Interviewer: The target is a HEPN domain-containing protein from the TACK group: MSNTRKIEEKINAIWEKLMQKFPREKESIELLRYYFSEAIRLFEEGSYEMSFLSAYKIIREPTVVDPRQYISDKREGKPSSFSEIRAVLMHSRRRDIQINPKRIRETKTKLPQYTLEVIERAIKFLEKLTLDEYDSH

The starting binder is a nanobody, numbered sequentially along its chain: EVQLQESGGGLVQAGGSLRLSCAASGSISSDRTAGWYRQAPGKQREVVAVILSDGSTYYVDSVKGRFTISRDNAKNTVYLQMNSLKPEDTAVYYCNVNDKDYDPHDEWGKGTLVTVSS

Computed backbone of the complex, before any changes:
């Protein structure tokens, strides 16, 4: 249903602004559009893990810029970051993250919520890229 | 630290309505994402509705048009208005505003039981 319609209307304006601001980055902007559209499609299909991972690429993978210099992967007022959520989903062995069946289950239970959060963060990052002050860097 | 308590559950006939409340104690940011989840007997806990910090909402398909999630930040309370209830909505309902999800010692609250009779 229309959970994603407002998101789509908002993001379409952002893509137009990005194409105008970064005219030589067409392919990189098209890659960002692909990651975002896949996140939305996968979310609507109930494939929340893959949706999360697709949206996560927008805020962590370099394309037009290195997003790590512009947006945090921390969740406001939360002890865990989006990169920590990703580590649990990927069963990544990290000394600072305990991974066990309970944590995996709890993470997957909340994944629709986490995915909406990372999609919102991706939108905020893309909006920041349209602002004039980011041209002066 | 935030502590959550769900309330408002009960026995209701199909077609009826209930309003669930999730009161938070302690300091809670109005910018927090919140959700309602449910767990039916013999099934895994599943998401029902999410409200984002900007007020945007998400609903699982089975409850769209019947359930409404809302938030009253002045009262530190999240609500789930459930209308046109069906027997398949029978479950223990849980709210979540706390995000210590990666701590293996994090626990869900006791929830509030909703029973919908046919």
């Amino acid at each position: 249903m229309s959970n994603t319609r407002k998101i789509e209307e908002k993001i379409n304006a952002i893509w137009e602004k990005l194409m105008q601001k970064f005219p030589r980055e067409k392919e990189s902007i098209e890659l960002l559009r692909y990651y975002f559209s896949e996140a939305i499609r996968l979310f609507e299909e109930g494939s929340y893990e893959m949706s999360f991972l697709s949206a996560y690429k927008i805020i962590r993978e370099p394309t037009v810029v290195d997003p790590r210099q512009y947006i945090s992967d921390k969740r406001e007022g939360k002890p865990s970051s989006f990169s920590e959520i990703r580590a649990v989903l990927m069963h990544s062995r990290r000394r600072d993250i305990q991974i066990n069946p309970k944590r995996i289950r709890e993470t997957k239970t909340k994944l629709p919520q986490y995915t909406l959060e990372v999609i919102e963060r991706a939108i905020k990052f893309l909006e920041k890229l349209t602002l004039d002050e980011y041209d002066s860097h | 630290e935030v502590q959550l308590q769900e309330s408002g559950g009960g026995l209701v006939q199909a077609g009826g309505s209930l309003r669930l409340s999730c009161a938070a104690s302690g300091s809670i940011s109005s910018d927090r994402t919140a959700g309602w989840y449910r767990q039916a007997p013999g099934k895994q806990r599943e998401v029902v509705a999410v409200i984002l910090s900007d007020g945007s909402t998400y609903y699982v398909d089975s409850v769209k048009g019947r359930f409404t999630i809302s938030r009253d930040n002045a009262k530190n309370t999240v609500y789930l208005q459930m209308n046109s209830l069906k027997p398949e909505d029978t479950a223990v309902y849980y709210c979540n505003v706390n995000d210590k999800d990666y701590d293996p010692h994090d626990e869900w609250g006791k929830g509030t039981l909703v029973t919908v009779s046919s």

No binder here has been made or tested; all structures and outcomes are predictions.

Do p.Asp31Pro and p.Thr33Met, in CDR1, help or hurt binding?

Designer: They are predicted to hurt, so the start remains our reference. Binder Asp31 has no stable contact, but Thr33 rests against target Gln113 and hydrogen-bonds to Glu117. The mutant has no reliable pose. Losing threonine's hydroxyl may matter, as may proline's constraint on the loop.

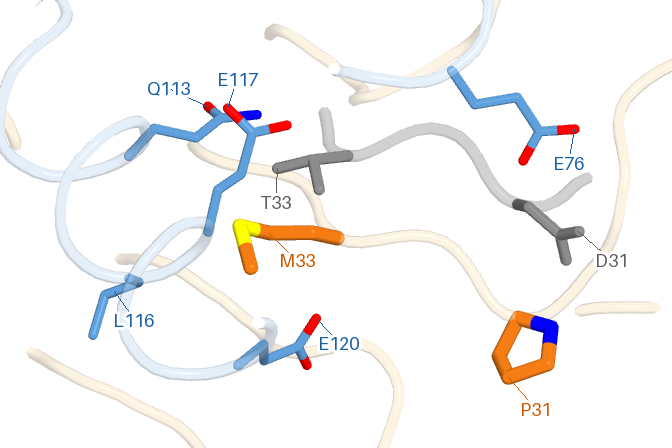
Replacements p.Asp31Pro and p.Thr33Met near target Glu76, Gln113 and Glu117, with old side chains gray, new ones orange and target residues blue. Each close-up shows one of several predicted models, with close polar atoms joined by dashes; the text follows the consensus of the predictions, so the two can differ.

Interviewer: With p.Asp99Val and p.Tyr102Val in CDR3, should we expect improvement?

Designer: No, expect no meaningful change, and the reference stays. Binder Tyr102's packing against target Ile85 and Tyr114 goes, as does binder Thr33's hydrogen bond. In a shifted pose, both valines form backbone hydrogen bonds to target Lys78, and binder Asp103 pairs with target Arg75. The gains may offset the losses.

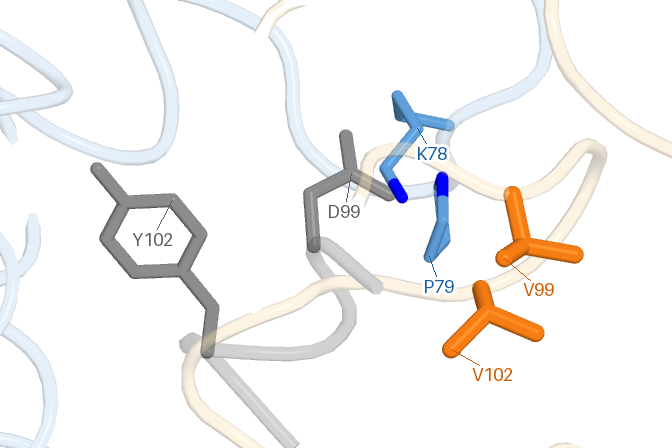
Replacements p.Asp99Val and p.Tyr102Val by target Lys78 and Pro79, with the old binder overlaid on the new pose.

Interviewer: What do p.Thr33Gln in CDR1 and p.Pro104Ala in CDR3 do to complex formation?

Designer: It is predicted to be strongly disfavoured, with no dependable pose. Binder Pro104 has no lasting contact to lose. Glutamine, like methionine, may be too long for Thr33's place against target Gln113 and Glu117, though neither mutant isolates that position.

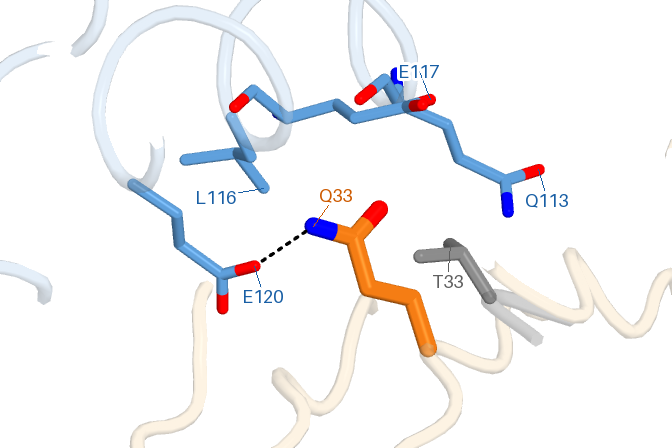
Replacement p.Thr33Gln near target Gln113, Leu116, Glu117 and Glu120.

Interviewer: Which way does binding move with p.Ala34Leu in CDR1 and p.Pro104Phe?

Designer: Predicted binding stays flat, so neither is kept. Binder residue 34 only grazes target Gln113 either way. The phenylalanine finds new packing against target Glu84, Ile85 and Arg103, and the contacts don't explain why no benefit follows.

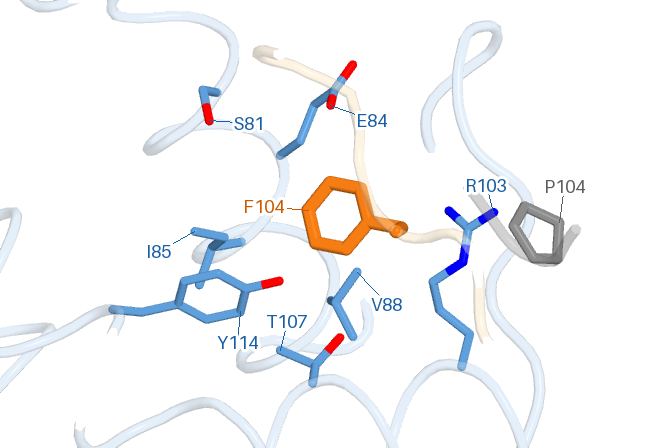
Replacement p.Pro104Phe by target Glu84, Ile85 and Arg103, with the old binder overlaid on the new pose.

Interviewer: Is the mutant with p.Tyr58Ser in CDR2 and p.Lys100Tyr in CDR3 a weaker or stronger partner?

Designer: Far weaker, the prediction suggests, and it cannot be placed with confidence. In the reference, binder Tyr58 lies against target Asn3, Phe43 and Leu116 and hydrogen-bonds to Tyr48, while binder Lys100 just brushes target Pro79. Serine probably cannot cover that largely hydrophobic patch, but either replacement could contribute.

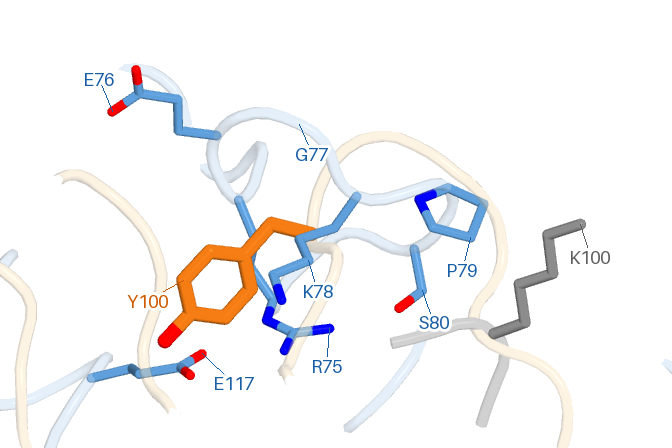
Replacement p.Lys100Tyr near target Lys78, Pro79 and Ser80, with the mutant overlaid on the earlier pose.

Interviewer: Should p.Tyr58Trp alone count as a gain-of-binding replacement?

Designer: Yes, it gains predicted binding and becomes the reference. Tryptophan gives up the hydrogen bond to target Tyr48 but still covers Phe43 and Leu116, which may suit its broader ring. Elsewhere, binder Asp101 gains a salt bridge to target Arg75 and a hydrogen bond to Ser80, and binder Tyr102 bonds to target Asn100, so the benefit need not be wholly local.

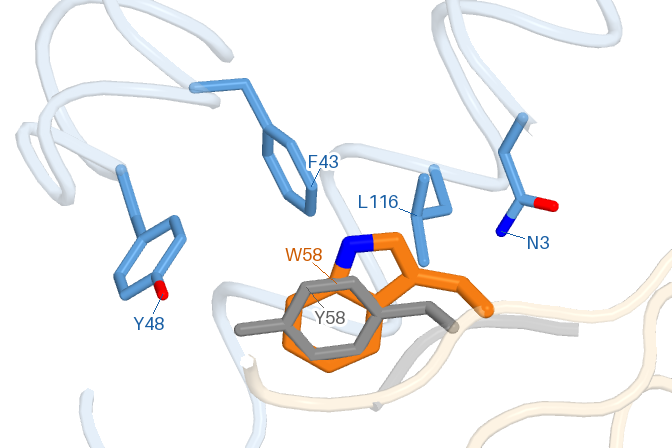
Replacement p.Tyr58Trp among target Asn3, Phe43, Tyr48 and Leu116.

Interviewer: Do p.Gly35Arg in CDR1 and p.Lys100Arg help or hurt?

Designer: They hurt predicted binding badly, leaving no trustworthy pose. Binder Gly35 sits just within reach of target Gln113, and binder Lys100 skims target Pro79 and Lys110. Arginine preserves lysine's charge, so crowding at the former glycine is a plausible, unproven cause.

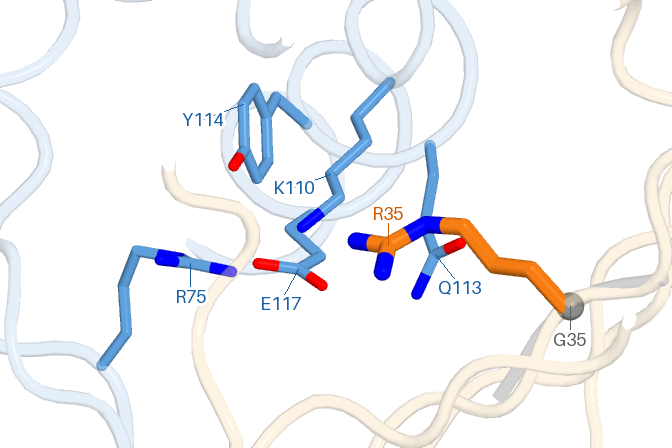
Replacement p.Gly35Arg near target Gln113, Tyr114 and Glu117, with the mutant overlaid on the earlier pose.

Interviewer: If we introduce p.Asp31Ser along with p.Leu52Tyr in CDR2, should the binder improve?

Designer: No, expect a steep decline, again without a credible pose. Serine removes a negative charge near target Glu76, which ought to be tolerable. Binder Leu52 nestles against target Leu116, where tyrosine may be too bulky, although the two effects cannot be separated.

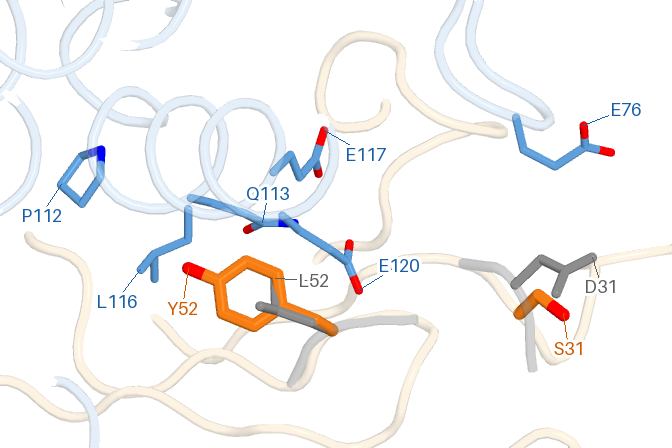
Replacements p.Asp31Ser and p.Leu52Tyr near target Glu76, Leu116 and Glu120, with the mutant overlaid on the earlier pose.

Interviewer: How do p.Thr57Pro in CDR2 and p.Pro104Gly affect complex formation?

Designer: It is predicted to be favoured, and both join the reference. Binder residue 57 keeps its backbone hydrogen bond to target Asn3, while residue 104 exchanges one to target Lys102 for a light touch on Arg103. Binder Asp99 takes over the salt bridge to target Arg75 from Asp101. Proline may steady CDR2, or glycine may free CDR3; the contacts offer no clear explanation.

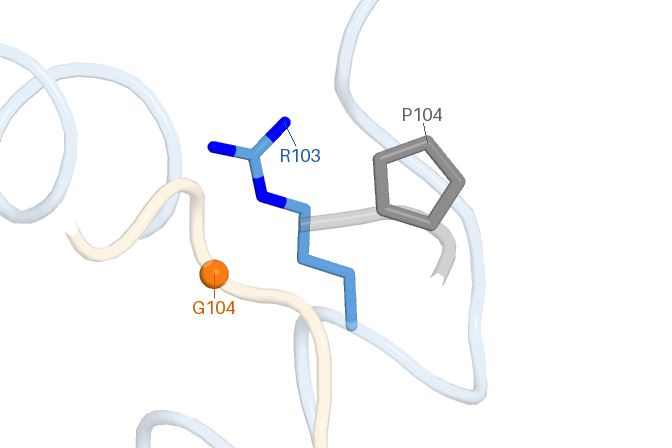
Replacement p.Pro104Gly by target Arg103, with the old binder overlaid on the new pose.

Interviewer: Which direction does binding take with p.Asp101Asn and p.Asp103Ala in CDR3?

Designer: It stays level in the prediction, and the reference holds. Neither aspartate has a steady partner here, which may be why their charges are dispensable. The alanine adds a backbone hydrogen bond to target Arg103, without evident benefit.

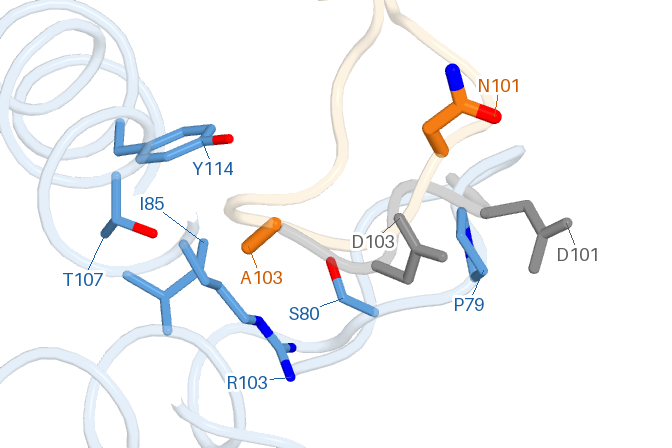
Replacements p.Asp101Asn and p.Asp103Ala near target Ser80, Ile85 and Arg103, with the old binder overlaid on the new pose.

Interviewer: Do p.Tyr102Asn and p.Asp103Pro make a weaker or stronger partner?

Designer: Neither, as modelled, so they are not carried forward. Binder residue 102 loses its packing against target Ile85, and binder Asp99 loses its salt bridge, while the proline settles against target Ser81. This stretch of loop seems to contribute little in this pose.

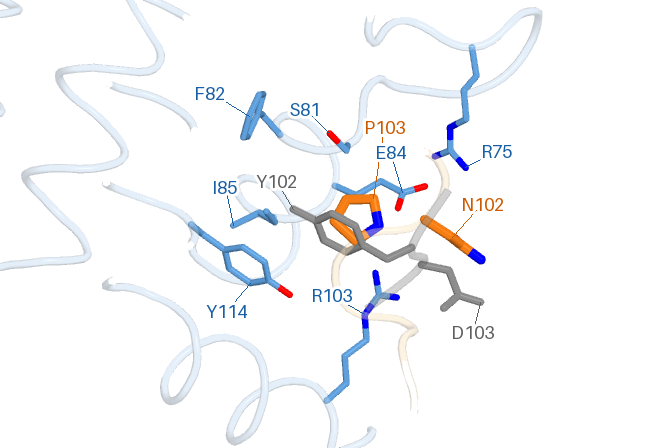
Replacements p.Tyr102Asn and p.Asp103Pro near target Arg75, Ser81 and Ile85.

Interviewer: Is p.Asp31Asn with p.Asn98Arg, in CDR3, a gain-of-binding mutant?

Designer: Yes, a gain is predicted, and it becomes the reference. Binder residue 31 has no steady contact before or after. Asn98 hardly reaches target Lys110, whereas arginine hydrogen-bonds to target Ser81, lies against Tyr114 and forms a salt bridge with Glu117. Its length and positive charge seem well suited, though it is never tried alone.

The pose also shifts. Binder Asp99 releases target Arg75, binder Leu52 gains packing against target Glu117, and binder Asn96 and the Tyr102 backbone hydrogen-bond to target Gln113 and Ser81, respectively.

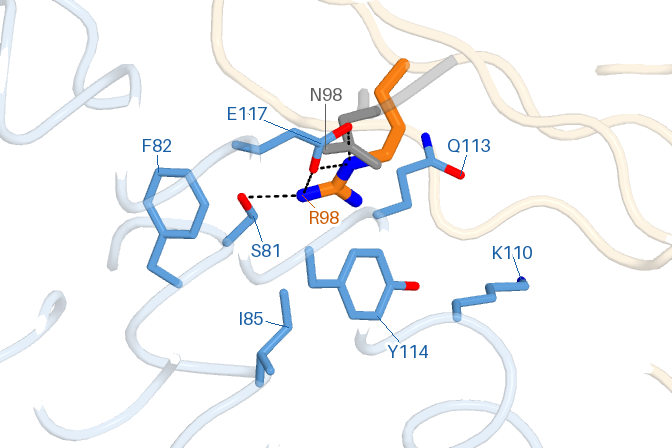
Replacement p.Asn98Arg among target Ser81, Lys110, Tyr114 and Glu117.

Interviewer: Does p.Lys100Gly help or hurt?

Designer: It hurts predicted binding and is dropped. Neither residue holds onto the target, yet the pose moves: binder Tyr102 loses its contacts with target Ser81 and Phe82, and binder Leu52 leaves target Glu117. Glycine may loosen the loop, outweighing a new hydrogen bond from binder Thr33 to target Gln113.

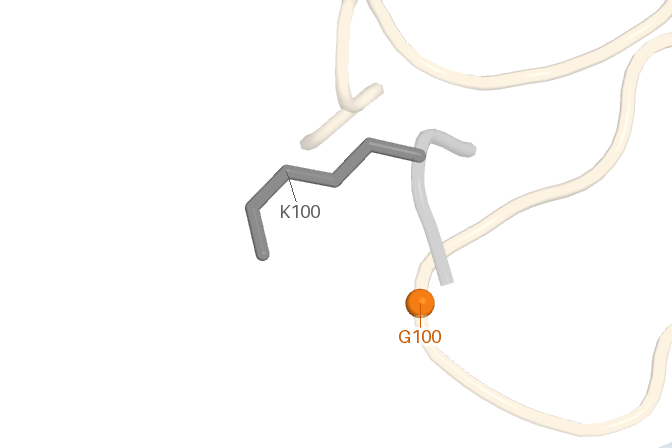
Replacement p.Lys100Gly, with the old binder overlaid on the new pose and no target residue near enough to draw.

Interviewer: Should we expect improvement from p.Asp103Pro alone?

Designer: No, expect a decline. In this reference, binder Asp103 forms a salt bridge with target Arg75. Uncharged proline cannot replace that and only grazes target Pro79 and Ser80. Neighbouring binder Tyr102 also loses its hold on target Ser81 and Phe82, which probably adds to the cost.

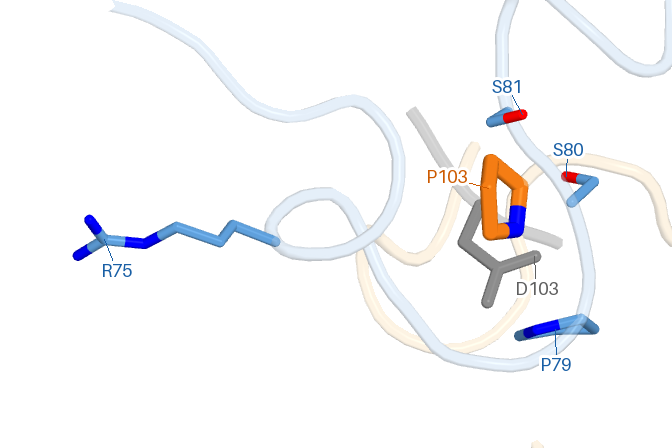
Replacement p.Asp103Pro near target Arg75, Pro79, Ser80 and Ser81.

Interviewer: What do p.Tyr102Asn and p.Asp103Pro together do to complex formation on this reference?

Designer: It is predicted to be disfavoured. Binder Tyr102 now rests against target Phe82, Glu117 and Arg121 and hydrogen-bonds to Glu120 and Lys124. Asparagine keeps none of this, and proline touches target Arg75 without a salt bridge. The same pair is neutral on the earlier reference, presumably because these positions do less there.

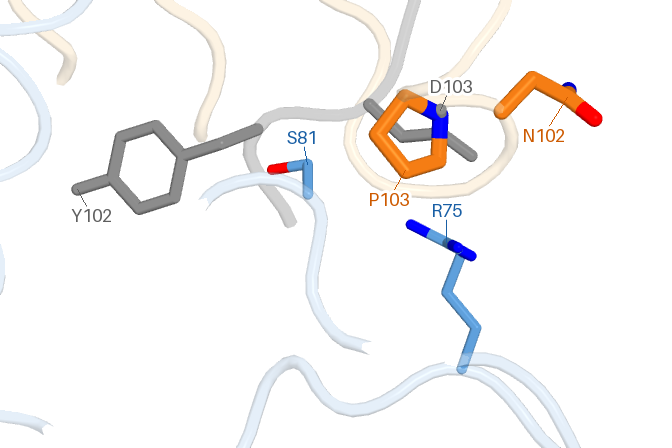
Replacements p.Tyr102Asn and p.Asp103Pro by target Arg75 and Ser81, with the old binder overlaid on the new pose.

Interviewer: Which design is best overall?

Designer: The one carrying p.Asp31Asn, p.Thr57Pro, p.Tyr58Trp, p.Asn98Arg and p.Pro104Gly. It is predicted to be far better than the start, with a confidently modelled interface: EVQLQESGGGLVQAGGSLRLSCAASGSISSNRTAGWYRQAPGKQREVVAVILSDGSPWYVDSVKGRFTISRDNAKNTVYLQMNSLKPEDTAVYYCNVRDKDYDGHDEWGKGTLVTVSS

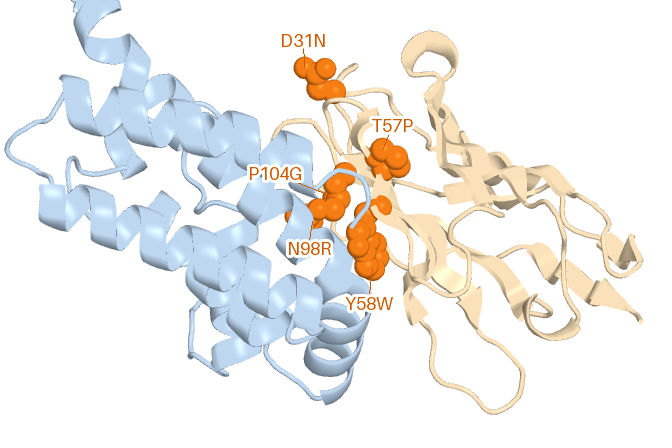
The final complex, with the target pale blue, the binder pale orange and side chains that differ from the start as orange spheres.

Interviewer: What does this target want from a binder?

Designer: The predictions favour hydrophobic cover over target Phe43, Pro112 and Leu116, supplied by tryptophan at binder position 58 and the aliphatic Val47, Val50 and Leu52. Binder framework residues Tyr37 and Trp108 pack against target Lys110 and hydrogen-bond to target Gln113 and Glu106, respectively.

Around target Glu117, they favour a small hydrogen-bonding threonine at binder position 33 and a long, positive arginine at 98. In the resulting pose, binder position 102 is best served by tyrosine's ring and hydroxyl, and 103 by an acid facing target Arg75.

They argue against glycine at binder position 100 and, in that pose, proline at 103. Larger side chains at 33, 35 and 52 and a small one at 58 also look best avoided, though that evidence comes only from paired replacements.